# Editing a nanobody against an Actinomycetota phosphohydrolase

A tyrosine on one of the target's helices stood out at this site, where an aromatic patch met a run of acidic side chains. The target was a phosphohydrolase from Actinomycetota, and the binder was a nanobody. All structures and outcomes here were computed predictions, with no experimental check.

Target: MAQRGELERGLPDRILEQFGHLRDDYGGFPVDRLEHSLQTATRAERDGRDDEYVLCALVHDIGDPLTPYNHPDVAAAILKPFVSEANHWMVEKHGIFQGYYFWHHLGMDRNTRDMFAGHGFYDRTEEFCAEYDGPAFDPSYDSNPLDHYLPLIREVFGTSPWKPEPPGQAP

Starting nanobody: DVQLVESGGGVVQPGGSLRLSCVASGYTFSELVFGWYRQAPGKEREKVAHILPSGSAYYADSAKGRFTISRDESKNTVYLQMNSLRPEDTAAYYCRAYVAYGVPEYWGQGTLVTVSS

Numbering ran sequentially along each chain, so it differed from antibody schemes. Initially, the binder's CDR2 lay against target Glu126 and Glu127, while CDR3 reached that tyrosine, target Tyr101. Each mutant was compared with the parent sequence, the best design so far, and its edits were carried forward only if it ranked better.

## F34L + Y101G

F34L + Y101G ranked far worse. Binder Phe34 in CDR1 had only grazed target Glu131, whereas the binder's own Tyr101 in CDR3 had nestled among target Phe29, Tyr101, Phe102 and Phe137. Losing that ring was the likelier cause, although the mutant gave no reliable complex to inspect.

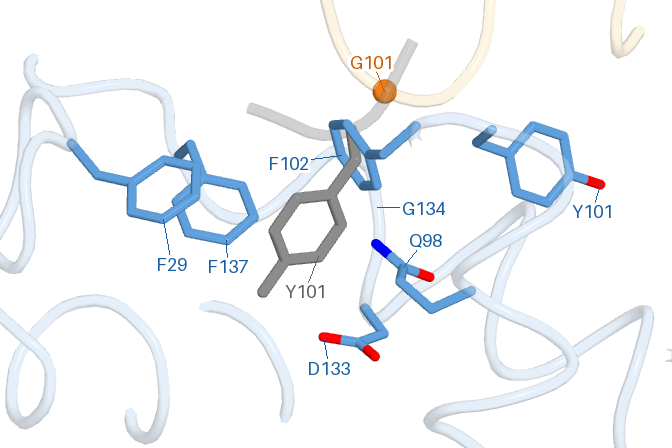
Y101G beside target Phe29, Tyr101, Phe102 and Phe137, with the old side chain gray, the new residue orange and target residues blue. Dashes in these pictures mark polar contacts in a single prediction; only those that persist from model to model count as bonds in the text.

## S56K + Y98H

S56K + Y98H outperformed the starting design in silico and became the parent sequence. In CDR2, Lys56 turned a marginal serine contact into salt bridges with target Asp123 and Glu126. In CDR3, His98 kept the contact with target Pro135 and hydrogen-bonded to the Ala130 backbone. Either new pairing could have helped.

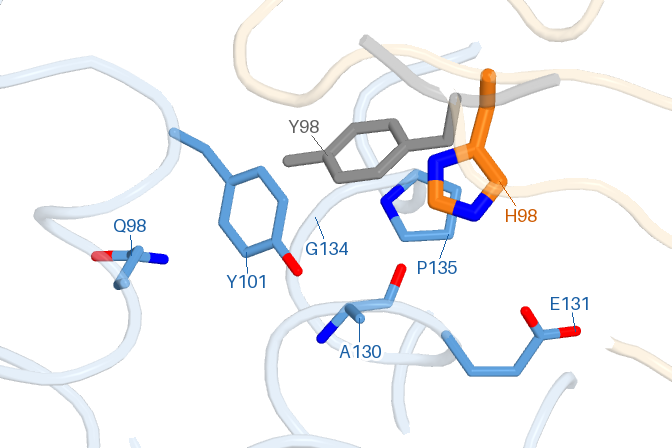
Y98H near target Tyr101, Ala130, Glu131 and Pro135.

## L52W + Y101T

With L52W + Y101T, the design ranked far worse and could not be placed confidently. Binder Leu52 in CDR2 had rested on target Glu126 and Ala130, where tryptophan may have been too bulky. Threonine probably could not replace binder Tyr101 against the target's phenylalanines.

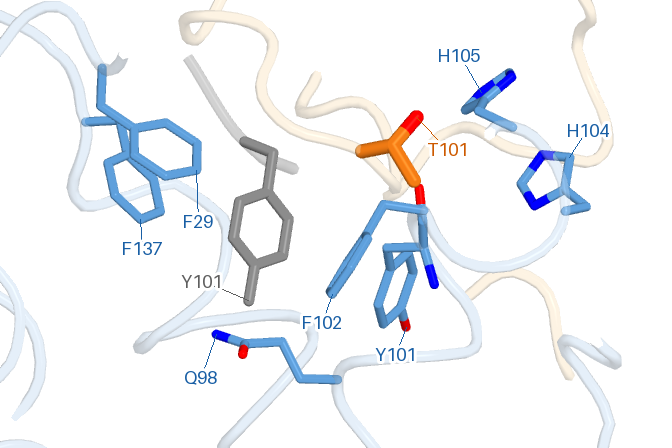
Y101T laid onto the parent sequence's pose, near target Phe29, Phe102 and Phe137.

## Y58F + G102Q

Y58F + G102Q ranked better, and both edits were kept. Without its hydroxyl, the CDR2 ring at 58 touched target Asp123 as well as Glu127, while Gln102 in CDR3 remained as peripheral as glycine. Binder Tyr101 gained a hydrogen bond to target Asp133, so the benefit may have been partly indirect.

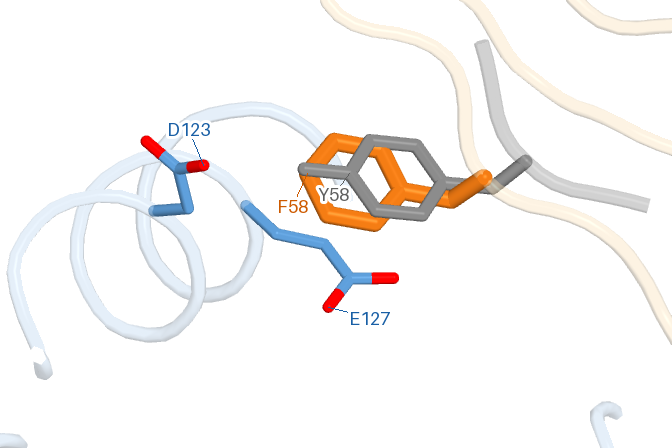
Y58F beside target Asp123 and Glu127.

## F58R + Y101Q

F58R + Y101Q underperformed badly in silico. Binder Arg58 left target Asp123 and Glu127 for a salt bridge with Asp47, close to the like-charged Arg49. Binder Gln101 kept the backbone bond to target Gly134 but lost tyrosine's hydrogen bonds to Cys129 and Asp133, a plausible cost.

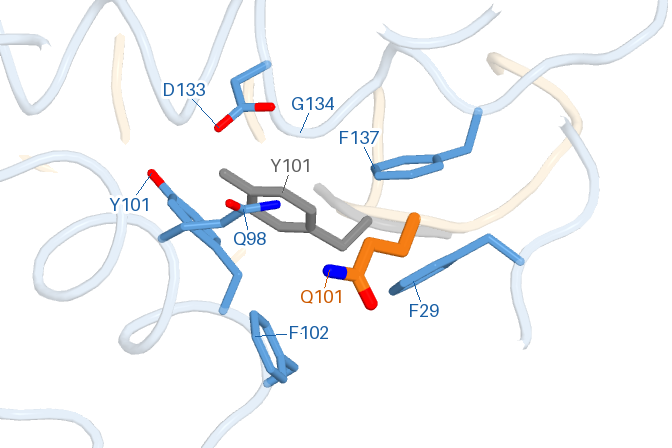
Y101Q among target Phe29, Phe102, Asp133 and Phe137.

## P53F + K56N

The CDR2 pair P53F + K56N ranked worse. Binder Phe53 settled against target Tyr100 and Tyr101, which proline had hardly reached. Binder Asn56, however, traded salt bridges with target Asp123 and Glu126 for a hydrogen bond to the Asp123 backbone. The lost charge may have outweighed the added aromatic contact.

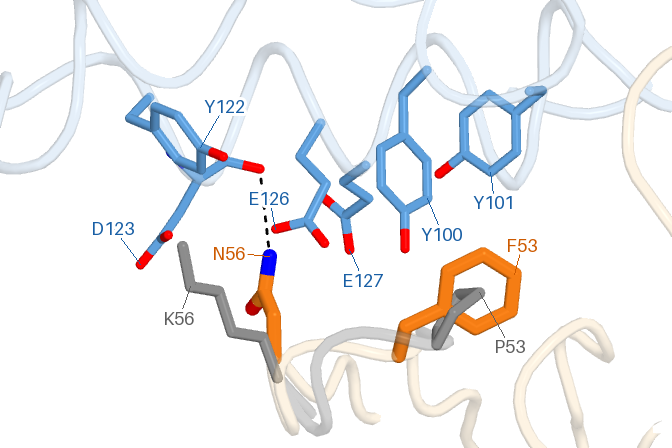
K56N and P53F near target Tyr100, Tyr101, Asp123 and Glu126.

## E31Q + H50R

E31Q + H50R ranked far worse, with no dependable binding mode. Glutamine removed the CDR1 charge that had paired with target Arg110. In CDR2, His50 had hydrogen-bonded to target Glu127 and lain against Glu131, and the longer arginine may not have fitted despite its complementary charge.

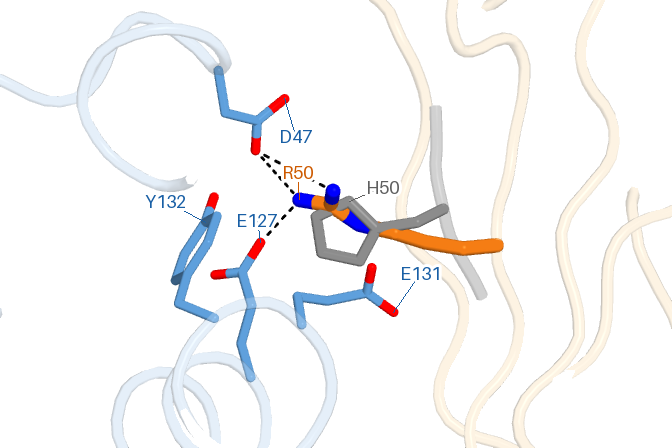
H50R near target Asp47, Glu127, Glu131 and Tyr132.

## H50R + A100L

H50R + A100L underperformed by a wide margin in silico. Binder Arg50 paired with target Glu131, but histidine's bond to Glu127 disappeared, as did the salt bridges of binder Arg96 and Glu31. Leu100 in CDR3 extended alanine's contact with target Tyr101 to Ala130, Gly134 and Pro135. New contacts apparently displaced established ones.

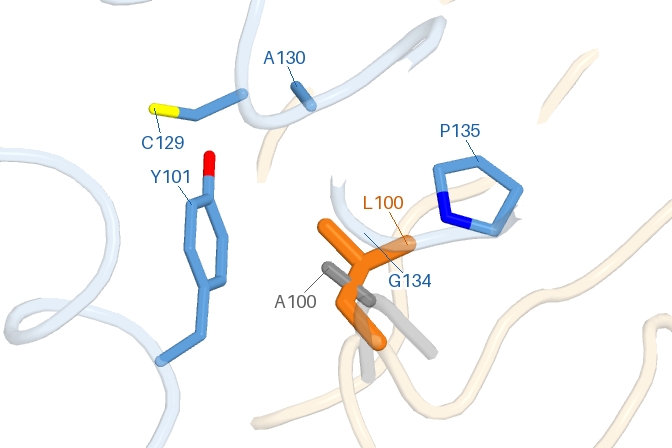
A100L beside target Tyr101, Ala130, Gly134 and Pro135.

## F58Y + H98R

F58Y + H98R ranked worse than the parent sequence. Binder Tyr58 shifted from target Asp123 and Glu127 to Asp47 and Arg49. Binder Arg98 gained a salt bridge with target Glu131 but lost histidine's bond to the Ala130 backbone, suggesting that extra positive charge was not enough on this acidic surface.

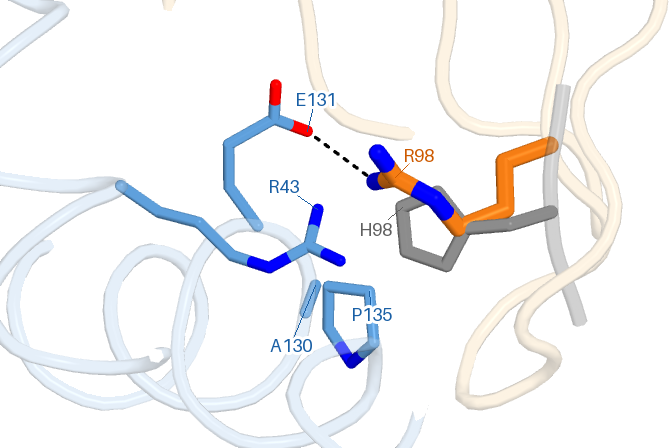
H98R near target Arg43, Ala130, Glu131 and Pro135.

## E31Y + V33M

In CDR1, E31Y + V33M ranked far worse. Binder Met33 reached target Tyr101, where valine had only skimmed Ala130 and Glu131. Binder Tyr31 merely brushed target Arg110, so the missing salt bridge was a likely cause, though methionine could have contributed.

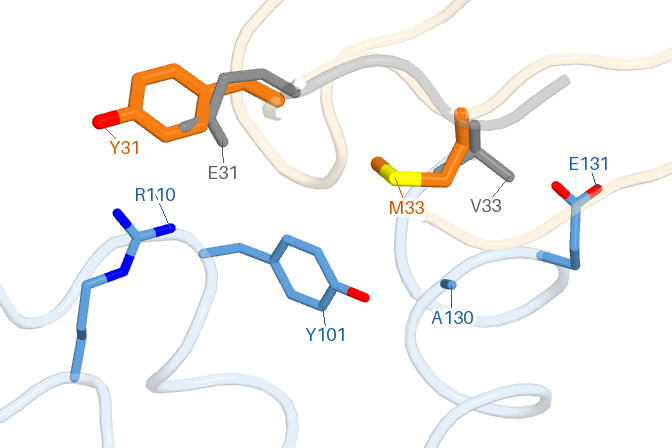
V33M and E31Y near target Tyr101 and Arg110.

## A100P + V103Y

The CDR3 edits A100P + V103Y outperformed the parent sequence in silico and were carried forward. Binder Pro100 retained the contact with target Tyr101, added Ala130 and may have stiffened the loop. Binder Tyr103 lay along target Asp138 and Pro139, whereas valine had met Phe137 and Asp138. Neither edit was tested alone.

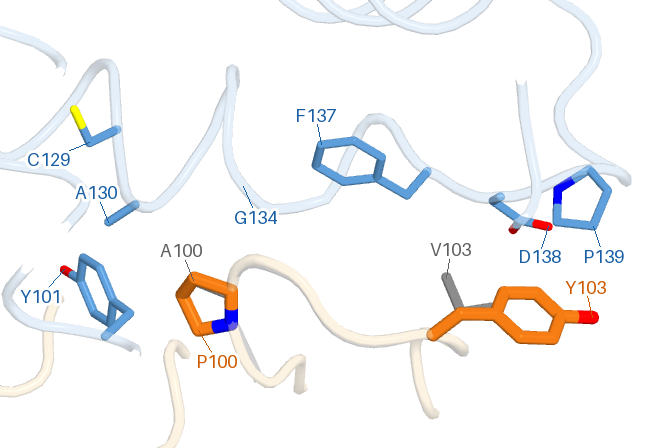
A100P and V103Y beside target Tyr101, Ala130, Asp138 and Pro139.

## L52G + Y103D

L52G + Y103D ranked far worse. Neither new residue held a stable target contact. Glycine removed the side chain covering target Glu126 and Ala130, and aspartate replaced a ring with a negative charge that target Asp138 may have repelled.

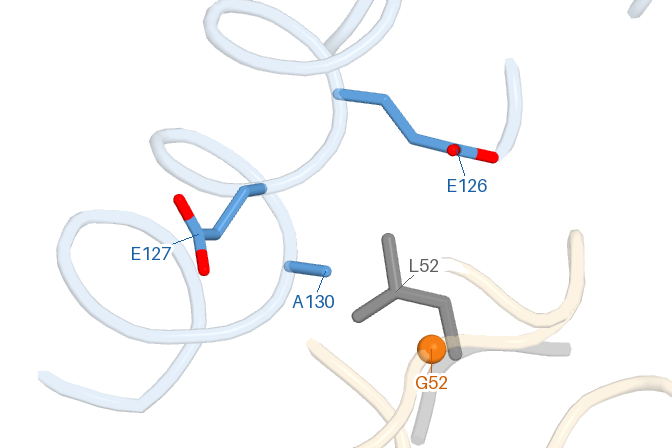
L52G near target Glu126, Glu127 and Ala130.

## H98Y + P100Y

The H98Y + P100Y mutant underperformed heavily in silico. Binder Tyr98 preserved the bond to target Ala130, and binder Tyr100 added one to the target's Cys129 backbone. However, binder Tyr101 lost contact with target Gln98 and Tyr101, and binder Glu31 lost its salt bridge. The larger rings possibly crowded the loop.

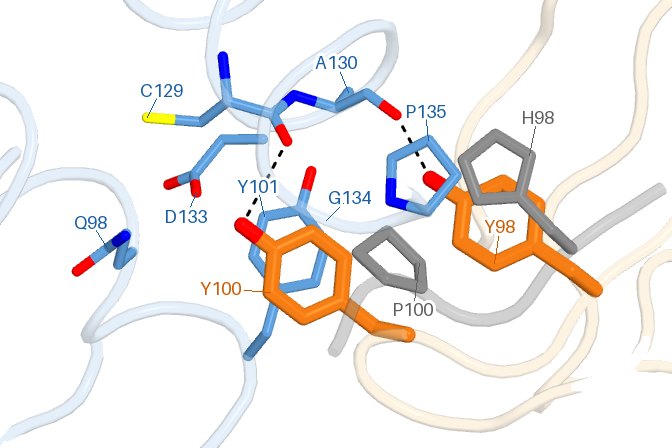
P100Y and H98Y near target Tyr101, Cys129, Ala130 and Pro135.

## F58Y + Y101K

F58Y + Y101K ranked worse. Binder Tyr58 stayed on target Glu127 and added a bond to the Asp123 backbone. Binder Lys101 lay against target Phe29, Phe102 and Phe137, perhaps partly imitating the ring with its long hydrocarbon stem, but lacked the hydrogen bonds to Cys129 and Asp133.

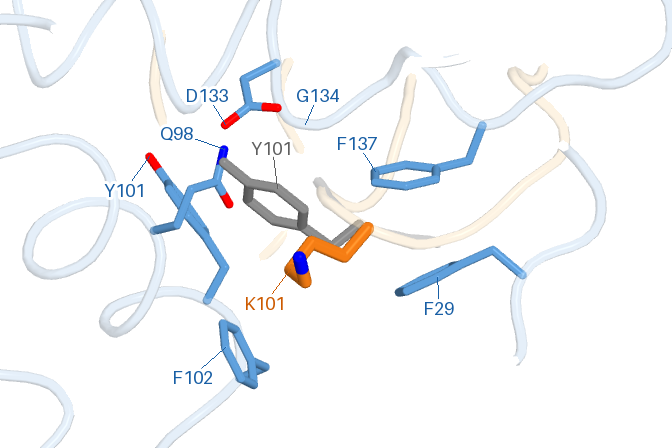
Y101K among target Phe29, Phe102, Asp133 and Phe137.

## H98V + Q102T

After H98V + Q102T, the design ranked far worse. Binder Val98 still touched target Pro135, but its nonpolar side chain could not hydrogen-bond to Ala130 and no longer reached Glu131. Binder position 102 remained peripheral, making the histidine the more likely loss.

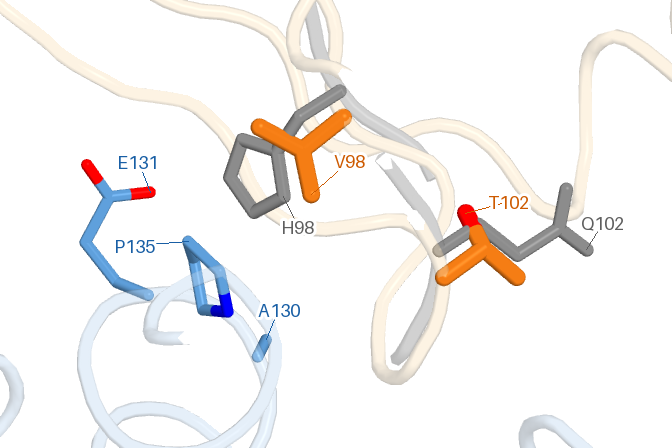
H98V and Q102T with target Ala130, Glu131 and Pro135.

## K56S + Q102G

Two reversions, K56S + Q102G, underperformed in silico. Binder Ser56 offered a hydrogen bond to target Glu126 in place of lysine's salt bridge with Asp123. Binder Gly102 gave up only a faint contact with target Gly134, which again pointed to the charge at binder position 56.

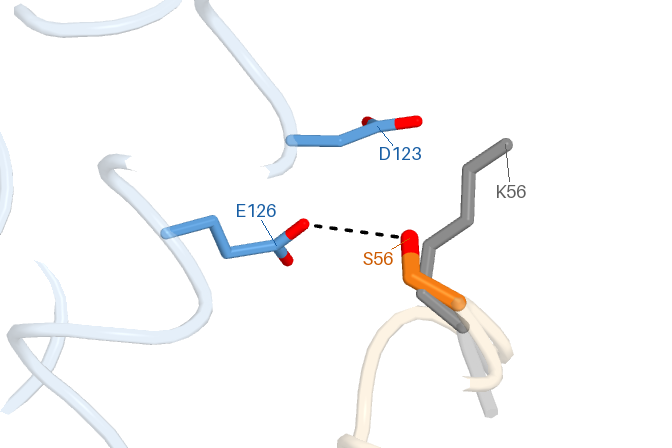
K56S beside target Asp123 and Glu126.

## H50F + Y101T

H50F + Y101T ranked far worse. Binder Phe50 still lay against target Glu127 and Glu131 but could not donate histidine's hydrogen bond. Binder Thr101 kept target Gln98 and the Gly134 backbone bond, yet seemed too short to reach the aromatic patch.

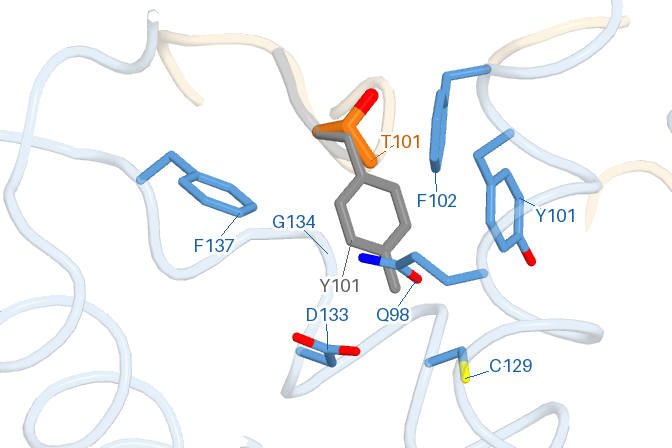
Y101T near target Gln98, Tyr101, Phe102, Gly134 and Phe137.

## L52H + Y101F

L52H + Y101F underperformed greatly in silico. Binder Phe101 preserved most ring contacts but, lacking the hydroxyl, lost the hydrogen bonds to target Cys129 and Asp133. Binder His52 kept leucine's contacts and bonded to target Glu126, while binder His50 and Ser54 lost their hydrogen bonds. Either edit could have been responsible.

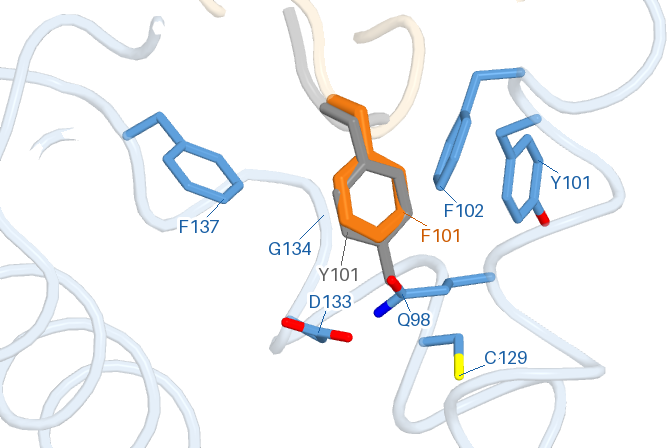
Y101F near target Tyr101, Cys129, Asp133 and Phe137.

## The final design and what the predictions favored

The best design carried S56K + Y58F + Y98H + A100P + G102Q + V103Y and ranked far better than the start, with a confidently predicted interface.

Final nanobody: DVQLVESGGGVVQPGGSLRLSCVASGYTFSELVFGWYRQAPGKEREKVAHILPSGKAFYADSAKGRFTISRDESKNTVYLQMNSLRPEDTAAYYCRAHVPYQYPEYWGQGTLVTVSS

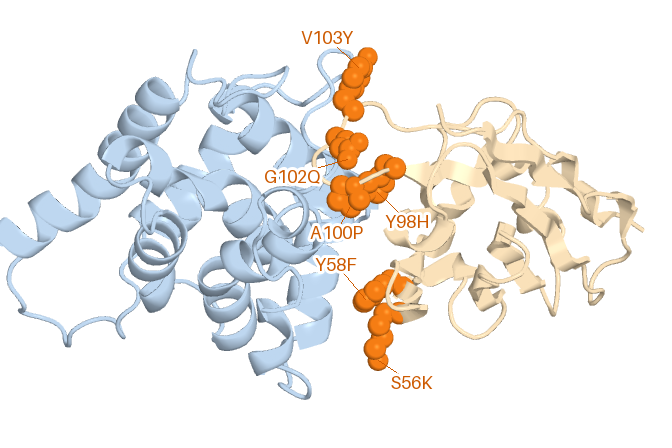
The final complex, with the target pale blue, the binder pale orange and side chains that differ from the start as orange spheres.

Because edits came in pairs, preferences at single positions remained inferences. The predictions most consistently favored tyrosine at binder position 101, with its ring in the aromatic patch and hydrogen bonds to target Asp133 and the Cys129 backbone. Every mutant that replaced it ranked worse. Around it, they favored a compact hydrogen-bond donor in His98, proline at 100 and an aromatic ring at 103.

Along the target's acidic helix, the preferred binder offered a hydrogen bond from His50, nonpolar contact from Leu52 and Phe58, and positive charge from Lys56. It also retained salt bridges from Glu31 to target Arg110, from Lys47 and Arg96 to target Glu131, and from Glu105 to target Arg43, although of these only Glu31 was ever edited.

The predictions disfavored mutants that removed the charge at binder position 31 or 56, put arginine at 50, 58 or 98, added leucine or tyrosine at 100, or placed an acid beside target Asp138. New contacts generally failed to compensate for lost side-chain hydrogen bonds and salt bridges.